Student: The target is UPF0102 protein DEW46_10435, from bacteria: MLRLTSNELLHRQPSQASRDAIGRYGERAAARYLKRHGFRIVYRNFRVPAGELDLVAREGEELVFVEVKTRRRGHLRGRPMDAVDQAKQRKIVRAALAYLRLLGHPEIRFRFDVVEVWMSEEGRYPKCHLIREAFTMPADWRY

The starting binder is a nanobody: DVQLQASGGGSVQAGGSLRLSCVASQNIFGFLGMGWYRQVPGSQRERVALIYIGDTEYAGSVEGRFTISRDNAKNSIYLQMNNLKPEDSAVYYCRAARGEVYWGQGTQVTVSS

Here is the predicted structure of the unmutated complex.
């Protein structure tokens, strides 16, 4: 039985174009999921030098900053996706604060959610799972 | 670059009304937030009214008297100002944001007692 080398594993990784397409598909699936569950999408792919926001949505009176994580089918059943790491959380928070400043500093409640998108095999419908308030703004940061 | 053109200022007696207009040089559908600010000499600009997706906010001093609105077909936002008071006298500026913040030229509102 032959073990794949590191170089062979790298050659089997999806191309950058394929990863971008998977990401865009995941974001579209998350947006459809959120709309079906009473969210209204108000912005997509907000980018500033400090970070980026995948989806910005409203749920009732709250503004919801949504990170989309996409996982290919074939990961072990029953294992959760990895949490958003702290460095990524800080970038998302910085981008959210920039978004709020551009709005004019509204007096609106906001939170940070994650949508996990599980790509189905053979192009079937993906499954989505919402994690409400997946992380919070660091206590030493101010809005 | 986005240009904002504010107009509709003027002089009015206390208790009167004015309607301010702000026309953008580009489609306003994609703007994140739009609003009206005012400034008297020697003070900072203060937020008067803010409109963003599905919501509006007002300064306490104008709540119930002023109404902000938008008309996407005319690439415009408006400020309807009713029951004007002398303390509403100021230069009024429109603001819009999309990636960057844009300001219109001021339009003077003067309310005499």
């Amino acid at each position: 039985m032959l073990r794949l080398t590191s170089n062979e594993l790298l050659h089997r990784q999806p191309s950058q174009a394929s990863r971008d397409a998977i990401g865009r598909y995941g974001e579209r699936a998350a947006a459809r999921y959120l709309k079906r569950h009473g969210f209204r999408i108000v912005y997509r792919n907000f980018r500033v030098p400090a970070g980026e926001l995948d989806l910005v949505a409203r749920e009732g009176e709250e503004l919801v900053f949504v990170e989309v994580k996409t996982r290919r089918r074939g990961h072990l059943r029953g294992r959760p996706m990895d949490a958003v790491d702290q460095a990524k959380q800080r970038k998302i928070v910085r981008a959210a604060l920039a978004y709020l400043r551009l709005l004019g500093h509204p007096e609106i409640r906001f939170r940070f959610d994650v949508v996990e998108v599980w790509m189905s095999e053979e192009g079937r419908y993906p499954k989505c799972h919402l994690i409400r308030e997946a992380f919070t703004m660091p206590a030493d940061w101010r809005y | 670059d986005v240009q904002l053109q504010a107009s509709g200022g003027g002089s009015v007696q206390a208790g009167g009304s004015l309607r301010l207009s702000c026309v953008a040089s580009q489609n306003i559908f994609g703007f994140l937030g739009m609003g009206w600010y005012r400034q008297v000499p020697g003070s900072q600009r203060e937020r008067v009214a803010l409109i963003y997706i599905g919501d509006t906010e007002y300064a306490g001093s104008v709540e119930g008297r002023f109404t902000i609105s938008r008309d996407n077909a005319k690439n415009s936002i408006y400020l309807q100002m009713n029951n004007l008071k002398p303390e509403d006298s100021a230069v009024y500026y429109c603001r819009a944001a999309r990636g960057e913040v844009y300001w219109g030229q001021g339009t003077q509102v003067t309310v005499s007692s």

Where do they meet?

Tutor: At the target's helical Y99 and R101 to L103, the following loop from G104 to I108, and strand residues including R40, V42, Y43, F46 and R58. Numbering is sequential along each chain, with no antibody scheme. The structures and all effects on binding are computed, not measured.

Student: The first step mutates the binder's L to M at position 50 and R to L at position 95. What happens?

Tutor: L50, in CDR2, packs against target G104 and P106, while R95, in CDR3, hydrogen bonds to the backbone of target R101 and L102. The pair is predicted to be harmful, and no reliable pose emerges. Leucine cannot supply those hydrogen bonds, though methionine may share the blame.

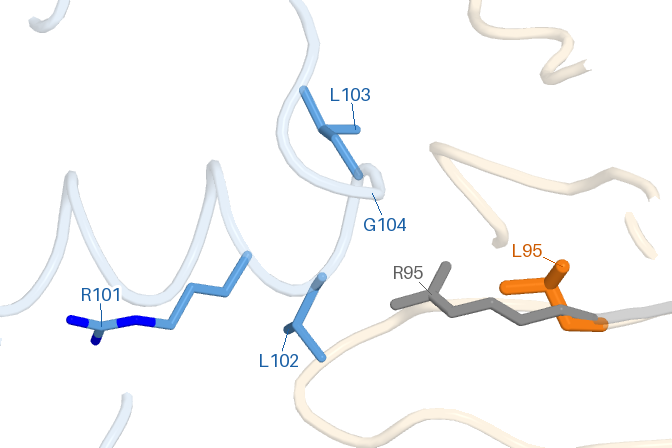
R to L at position 95 near target R101 to G104, with the old side chain gray, the new one orange and the target blue. The close-ups each come from a single predicted structure, whose polar contacts are dashed; the text counts only contacts that most of the models share.

Student: What about L to H at position 50 and A to R at position 97?

Tutor: L50 rests on the target loop, and A97 in CDR3 touches target L102. Predicted affinity is far lower, with the pose uncertain. Both mutations bring polar groups to nonpolar contacts, which may fit poorly.

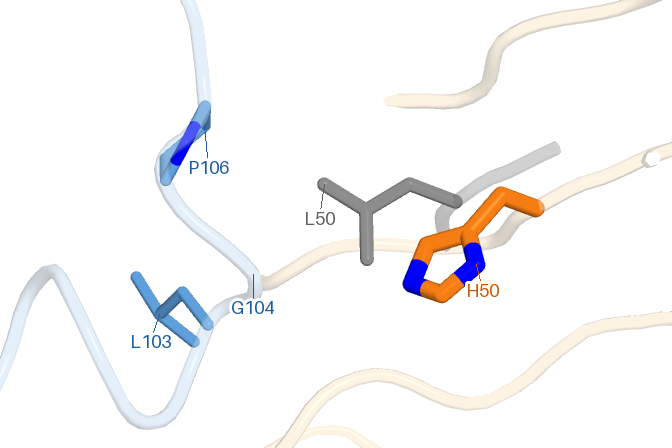
L to H at position 50, near target L103, G104 and P106.

Student: And L to F at position 50 with G to L at position 54?

Tutor: Alongside L50's loop contact, G54 in CDR2 just grazes target R40. This is predicted to diminish binding sharply. No pose is trustworthy, but the ring could crowd the loop, or the binder's backbone could need glycine's freedom.

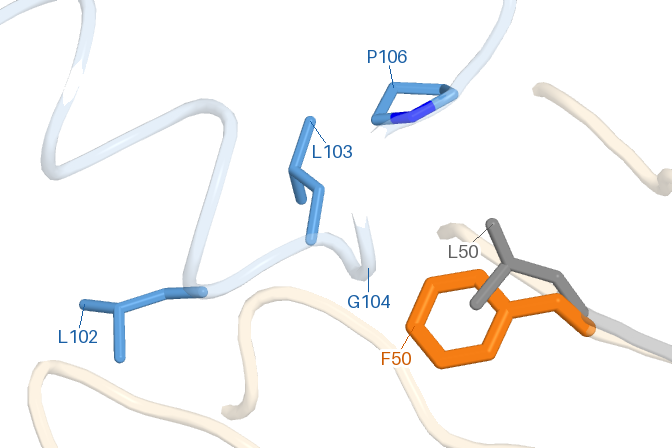
L to F at position 50, near target L102, L103, G104 and P106.

Student: How about R to Y at position 95 and E to I at position 100?

Tutor: R95 bonds to the target backbone, whereas E100 in CDR3 only brushes target L102. The step is predicted to be very deleterious, leaving the placement unresolved. Tyrosine probably cannot match arginine's several hydrogen-bond donors, although its effect is not isolated.

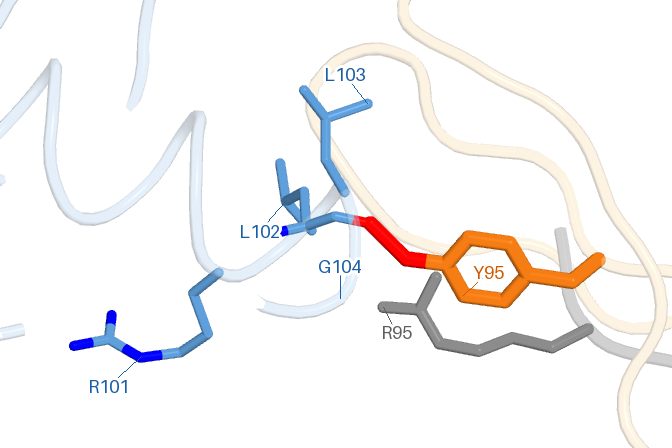
R to Y at position 95, near target R101 to G104.

Student: Suppose we take L to I at position 50 and G to L at position 54?

Tutor: The originals again sit by target G104 and P106, and by R40, respectively. Predicted affinity is much lower, without a dependable pose. Even leucine's isomer may fit badly, but the mutation at position 54 recurs and could explain both losses.

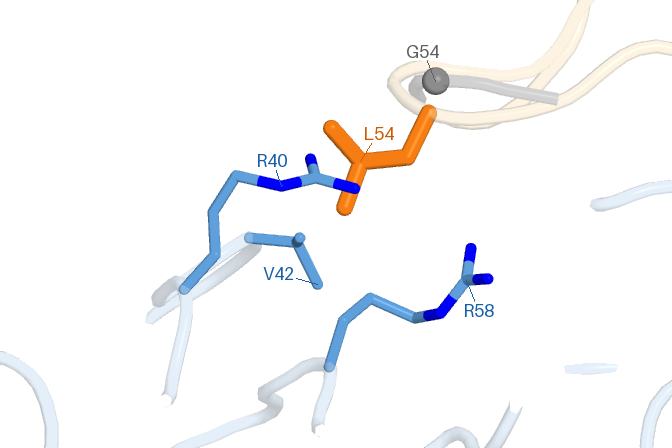
G to L at position 54, near target R40, V42 and R58.

Student: What of Y to M at position 52 and R to I at position 95?

Tutor: Y52 in CDR2 lies against target L103 and P106, and R95 holds the backbone nearby. Together these are predicted to be very harmful, and the pose is uncertain. Losing a ring against proline, the arginine's bonds, or both could be responsible.

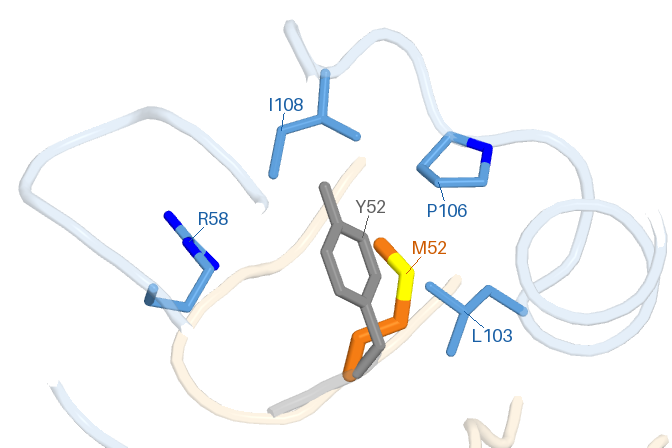
Y to M at position 52, near target R58, L103, P106 and I108.

Student: And E to F at position 57 with G to R at position 99?

Tutor: E57 in CDR2 contacts target P106 and E107 and hydrogen bonds to E107's backbone. G99 in CDR3 skims target L102. The pair is predicted to diminish binding greatly, with no convincing pose. Phenylalanine's side chain cannot hydrogen bond as glutamate's does, and the added charge might also interfere.

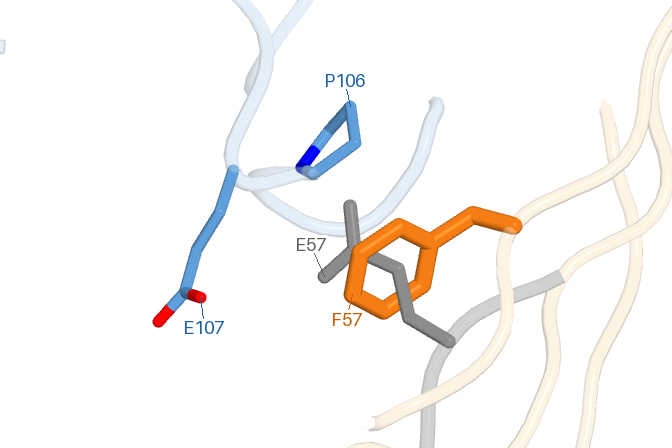
E to F at position 57, beside target P106 and E107.

Student: What comes of I to T at position 53 and D to S at position 55?

Tutor: Both are in CDR2, where I53 packs against target V42 and D55 forms a salt bridge with target R58. This is predicted to be beneficial and becomes the baseline. T53 keeps the V42 contact and gains a backbone hydrogen bond to R58, which S55 also bonds to. Small polar residues may let the loop settle better, even without the salt bridge.

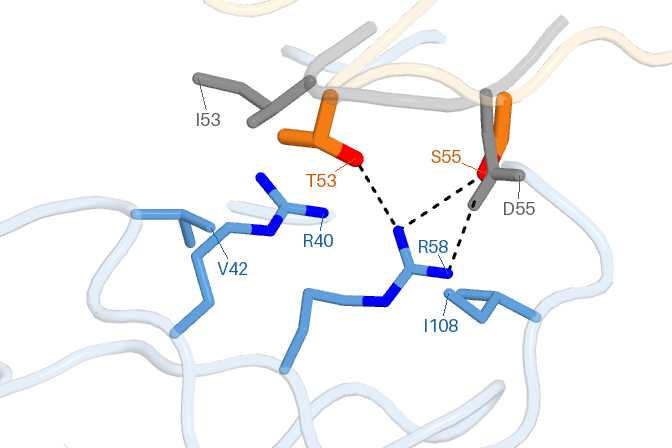
I to T at position 53 and D to S at position 55, near target R40, V42 and R58.

Student: From there, what about T to I at position 53 and V to T at position 101?

Tutor: T53 touches target V42 and R58, while the binder's V101 in CDR3 scarcely reaches target L102. The step is predicted to be neutral, so the baseline stays. I53 makes backbone hydrogen bonds to target R40 and R58 and packs against V42 and L103, while T101 remains marginal. Since isoleucine is tolerated here, S55 may account for the earlier gain, though no variant isolates it.

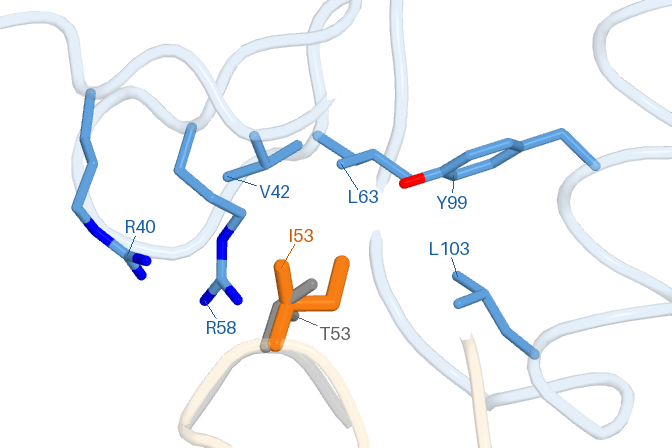
T to I at position 53, near target R40, V42, R58 and L103.

Student: How do G to A at position 33 and R to L at position 98 fare?

Tutor: G33 in CDR1 lightly touches target L102 and L103, and R98 in CDR3 has no lasting contact. Predicted affinity is about the same, and neither is kept. A33 packs against L103 and L98 grazes L102, apparently adding too little to matter.

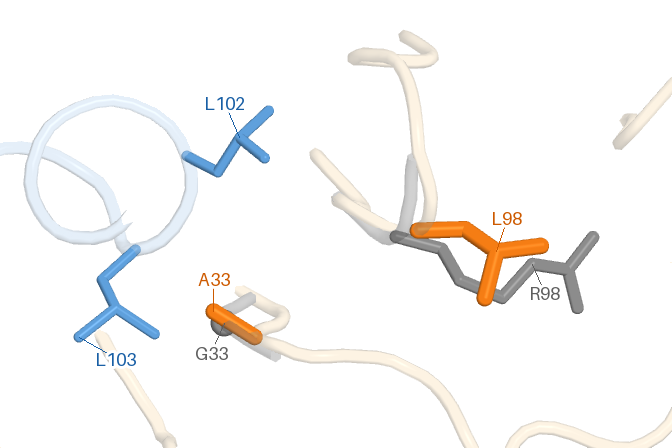
G to A at position 33 and R to L at position 98, near target L102 and L103.

Student: And G to A at position 33 with E to F at position 100?

Tutor: Both originals only graze target L102, with G33 also near L103. The pair is predicted to be harmless but no improvement, so it is left behind. A33 again meets L103, F100 hardly engages, and T53 loses its backbone bond to target R58. A small gain and loss may cancel.

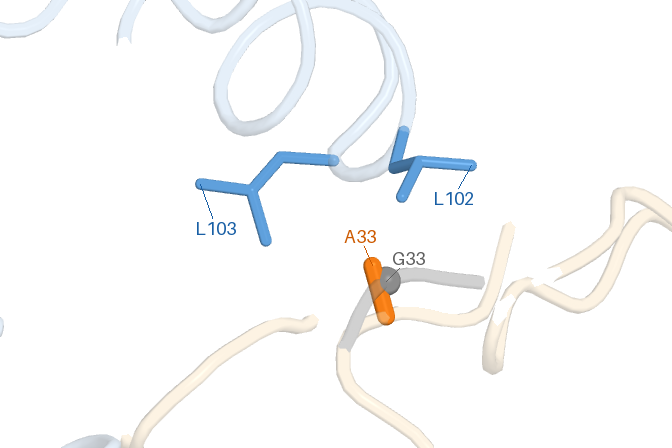
G to A at position 33, near target L102 and L103.

Student: What does G to M at position 99 do alone?

Tutor: The binder's G99 makes only a glancing contact with target L102. This mutation is predicted to boost binding and joins the baseline. M99 reaches target F46, where its flexible, nonpolar side chain probably suits the aromatic ring. Arginine here, in an earlier pair, brought charge along with its length.

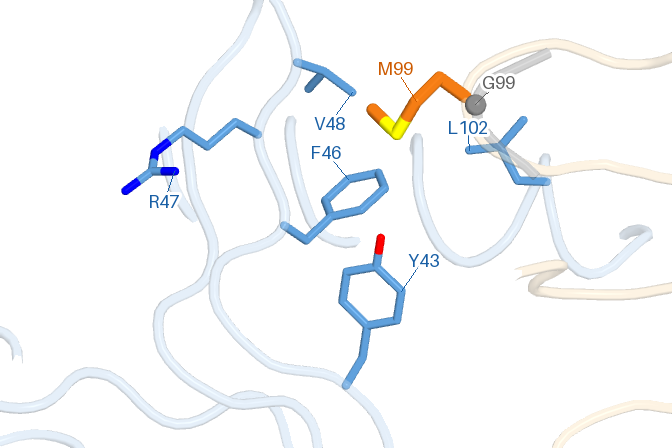
G to M at position 99, near target Y43, F46 and L102.

Student: And V to I at position 101?

Tutor: The binder's V101 sits at the fringe of target L102. The mutation is predicted to be neutral and is not kept. I101 packs against the target's R101, but this peripheral contact seems worth little.

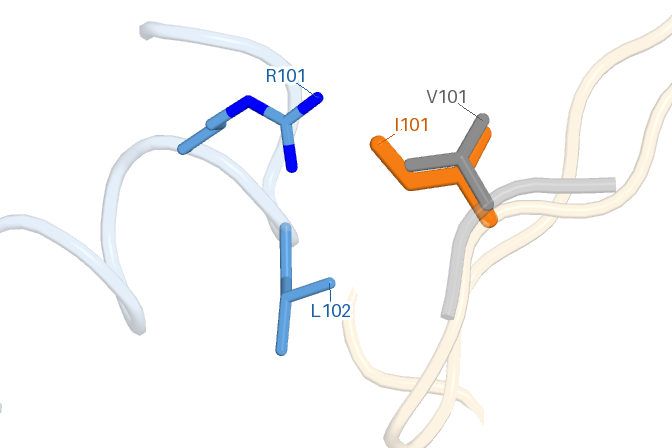
V to I at position 101, near target R101 and L102.

Student: What if A to G at position 97 accompanies V to I at position 101?

Tutor: A97 presses on target L102, which V101 only brushes. Predicted affinity is far lower, no reliable pose remains, and the baseline stands. Because I101 alone is neutral, glycine is the likely cause: it removes a packing methyl group and may loosen CDR3.

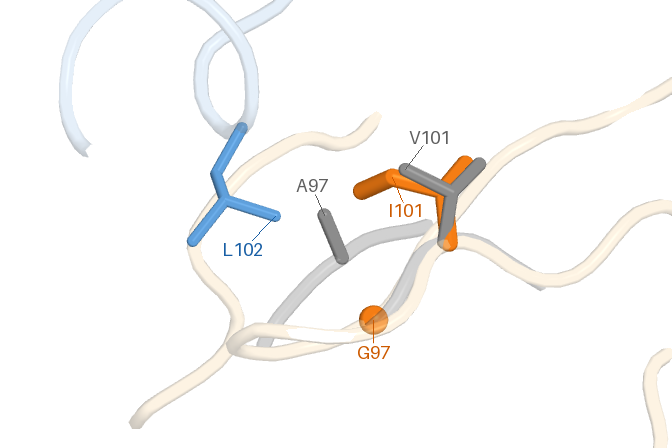
A to G at position 97 and V to I at position 101, near target L102.

Student: How about F to S at position 29 and T to N at position 53?

Tutor: F29 in CDR1 has no persistent target contact, while T53 meets target V42 and R58. The pair is predicted to be helpful and becomes the baseline. S29 also stays clear of the target. N53 retains V42, and its backbone now bonds to target R40 instead of R58. These contacts do not clearly explain the gain, and either mutation could contribute.

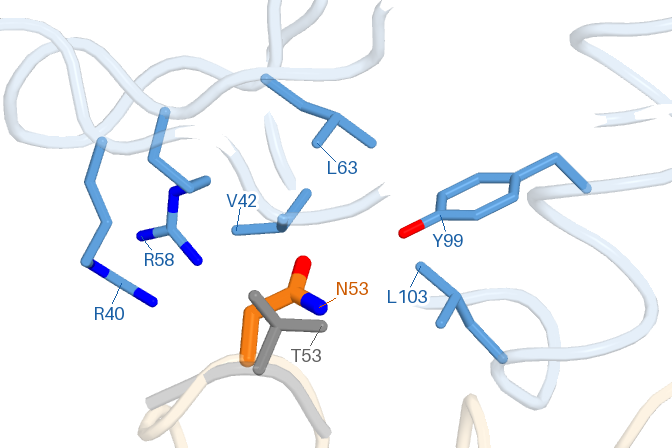
T to N at position 53, near target R40, V42 and R58.

Student: Which design is best overall?

Tutor: The one carrying S29, N53, S55 and M99, with a confidently modelled interface and much higher predicted affinity than the start: DVQLQASGGGSVQAGGSLRLSCVASQNISGFLGMGWYRQVPGSQRERVALIYNGSTEYAGSVEGRFTISRDNAKNSIYLQMNNLKPEDSAVYYCRAARMEVYWGQGTQVTVSS

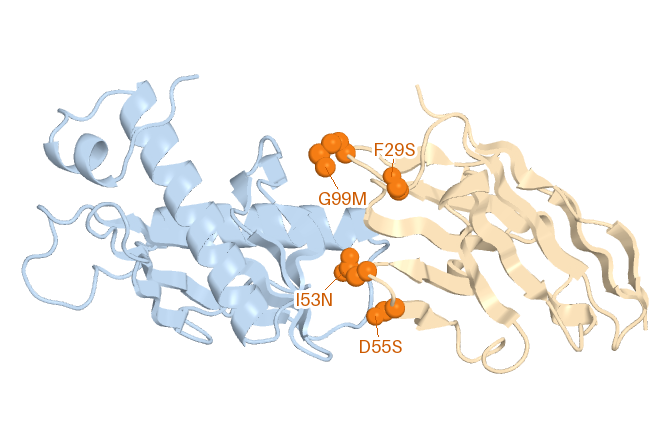
The final complex, with the target pale blue, the binder pale orange and side chains differing from the start as orange spheres.

Student: So what does this target want from a binder?

Tutor: The predictions favor nonpolar cover for its helix and loop: binder L32 on target Y43, Y99 and L102, A97 on L102, L50 on G104 and P106, and Y52 on L103, P106 and I108. They retain polar partners for the target backbone: the binder's framework R47 for G104 and H105, R95 for R101 and L102, and E57 for E107. They also favor methionine at binder position 99 against target F46 and, less certainly, serine at 55 facing target R58, while 53 accepts several side chains.

They argue against glycine at binder position 97 and offer little reward for extra nonpolar bulk at 33, 98, 100 or 101. Replacing L50, Y52, G54, E57 or R95 looks risky, although that evidence comes entirely from paired mutations.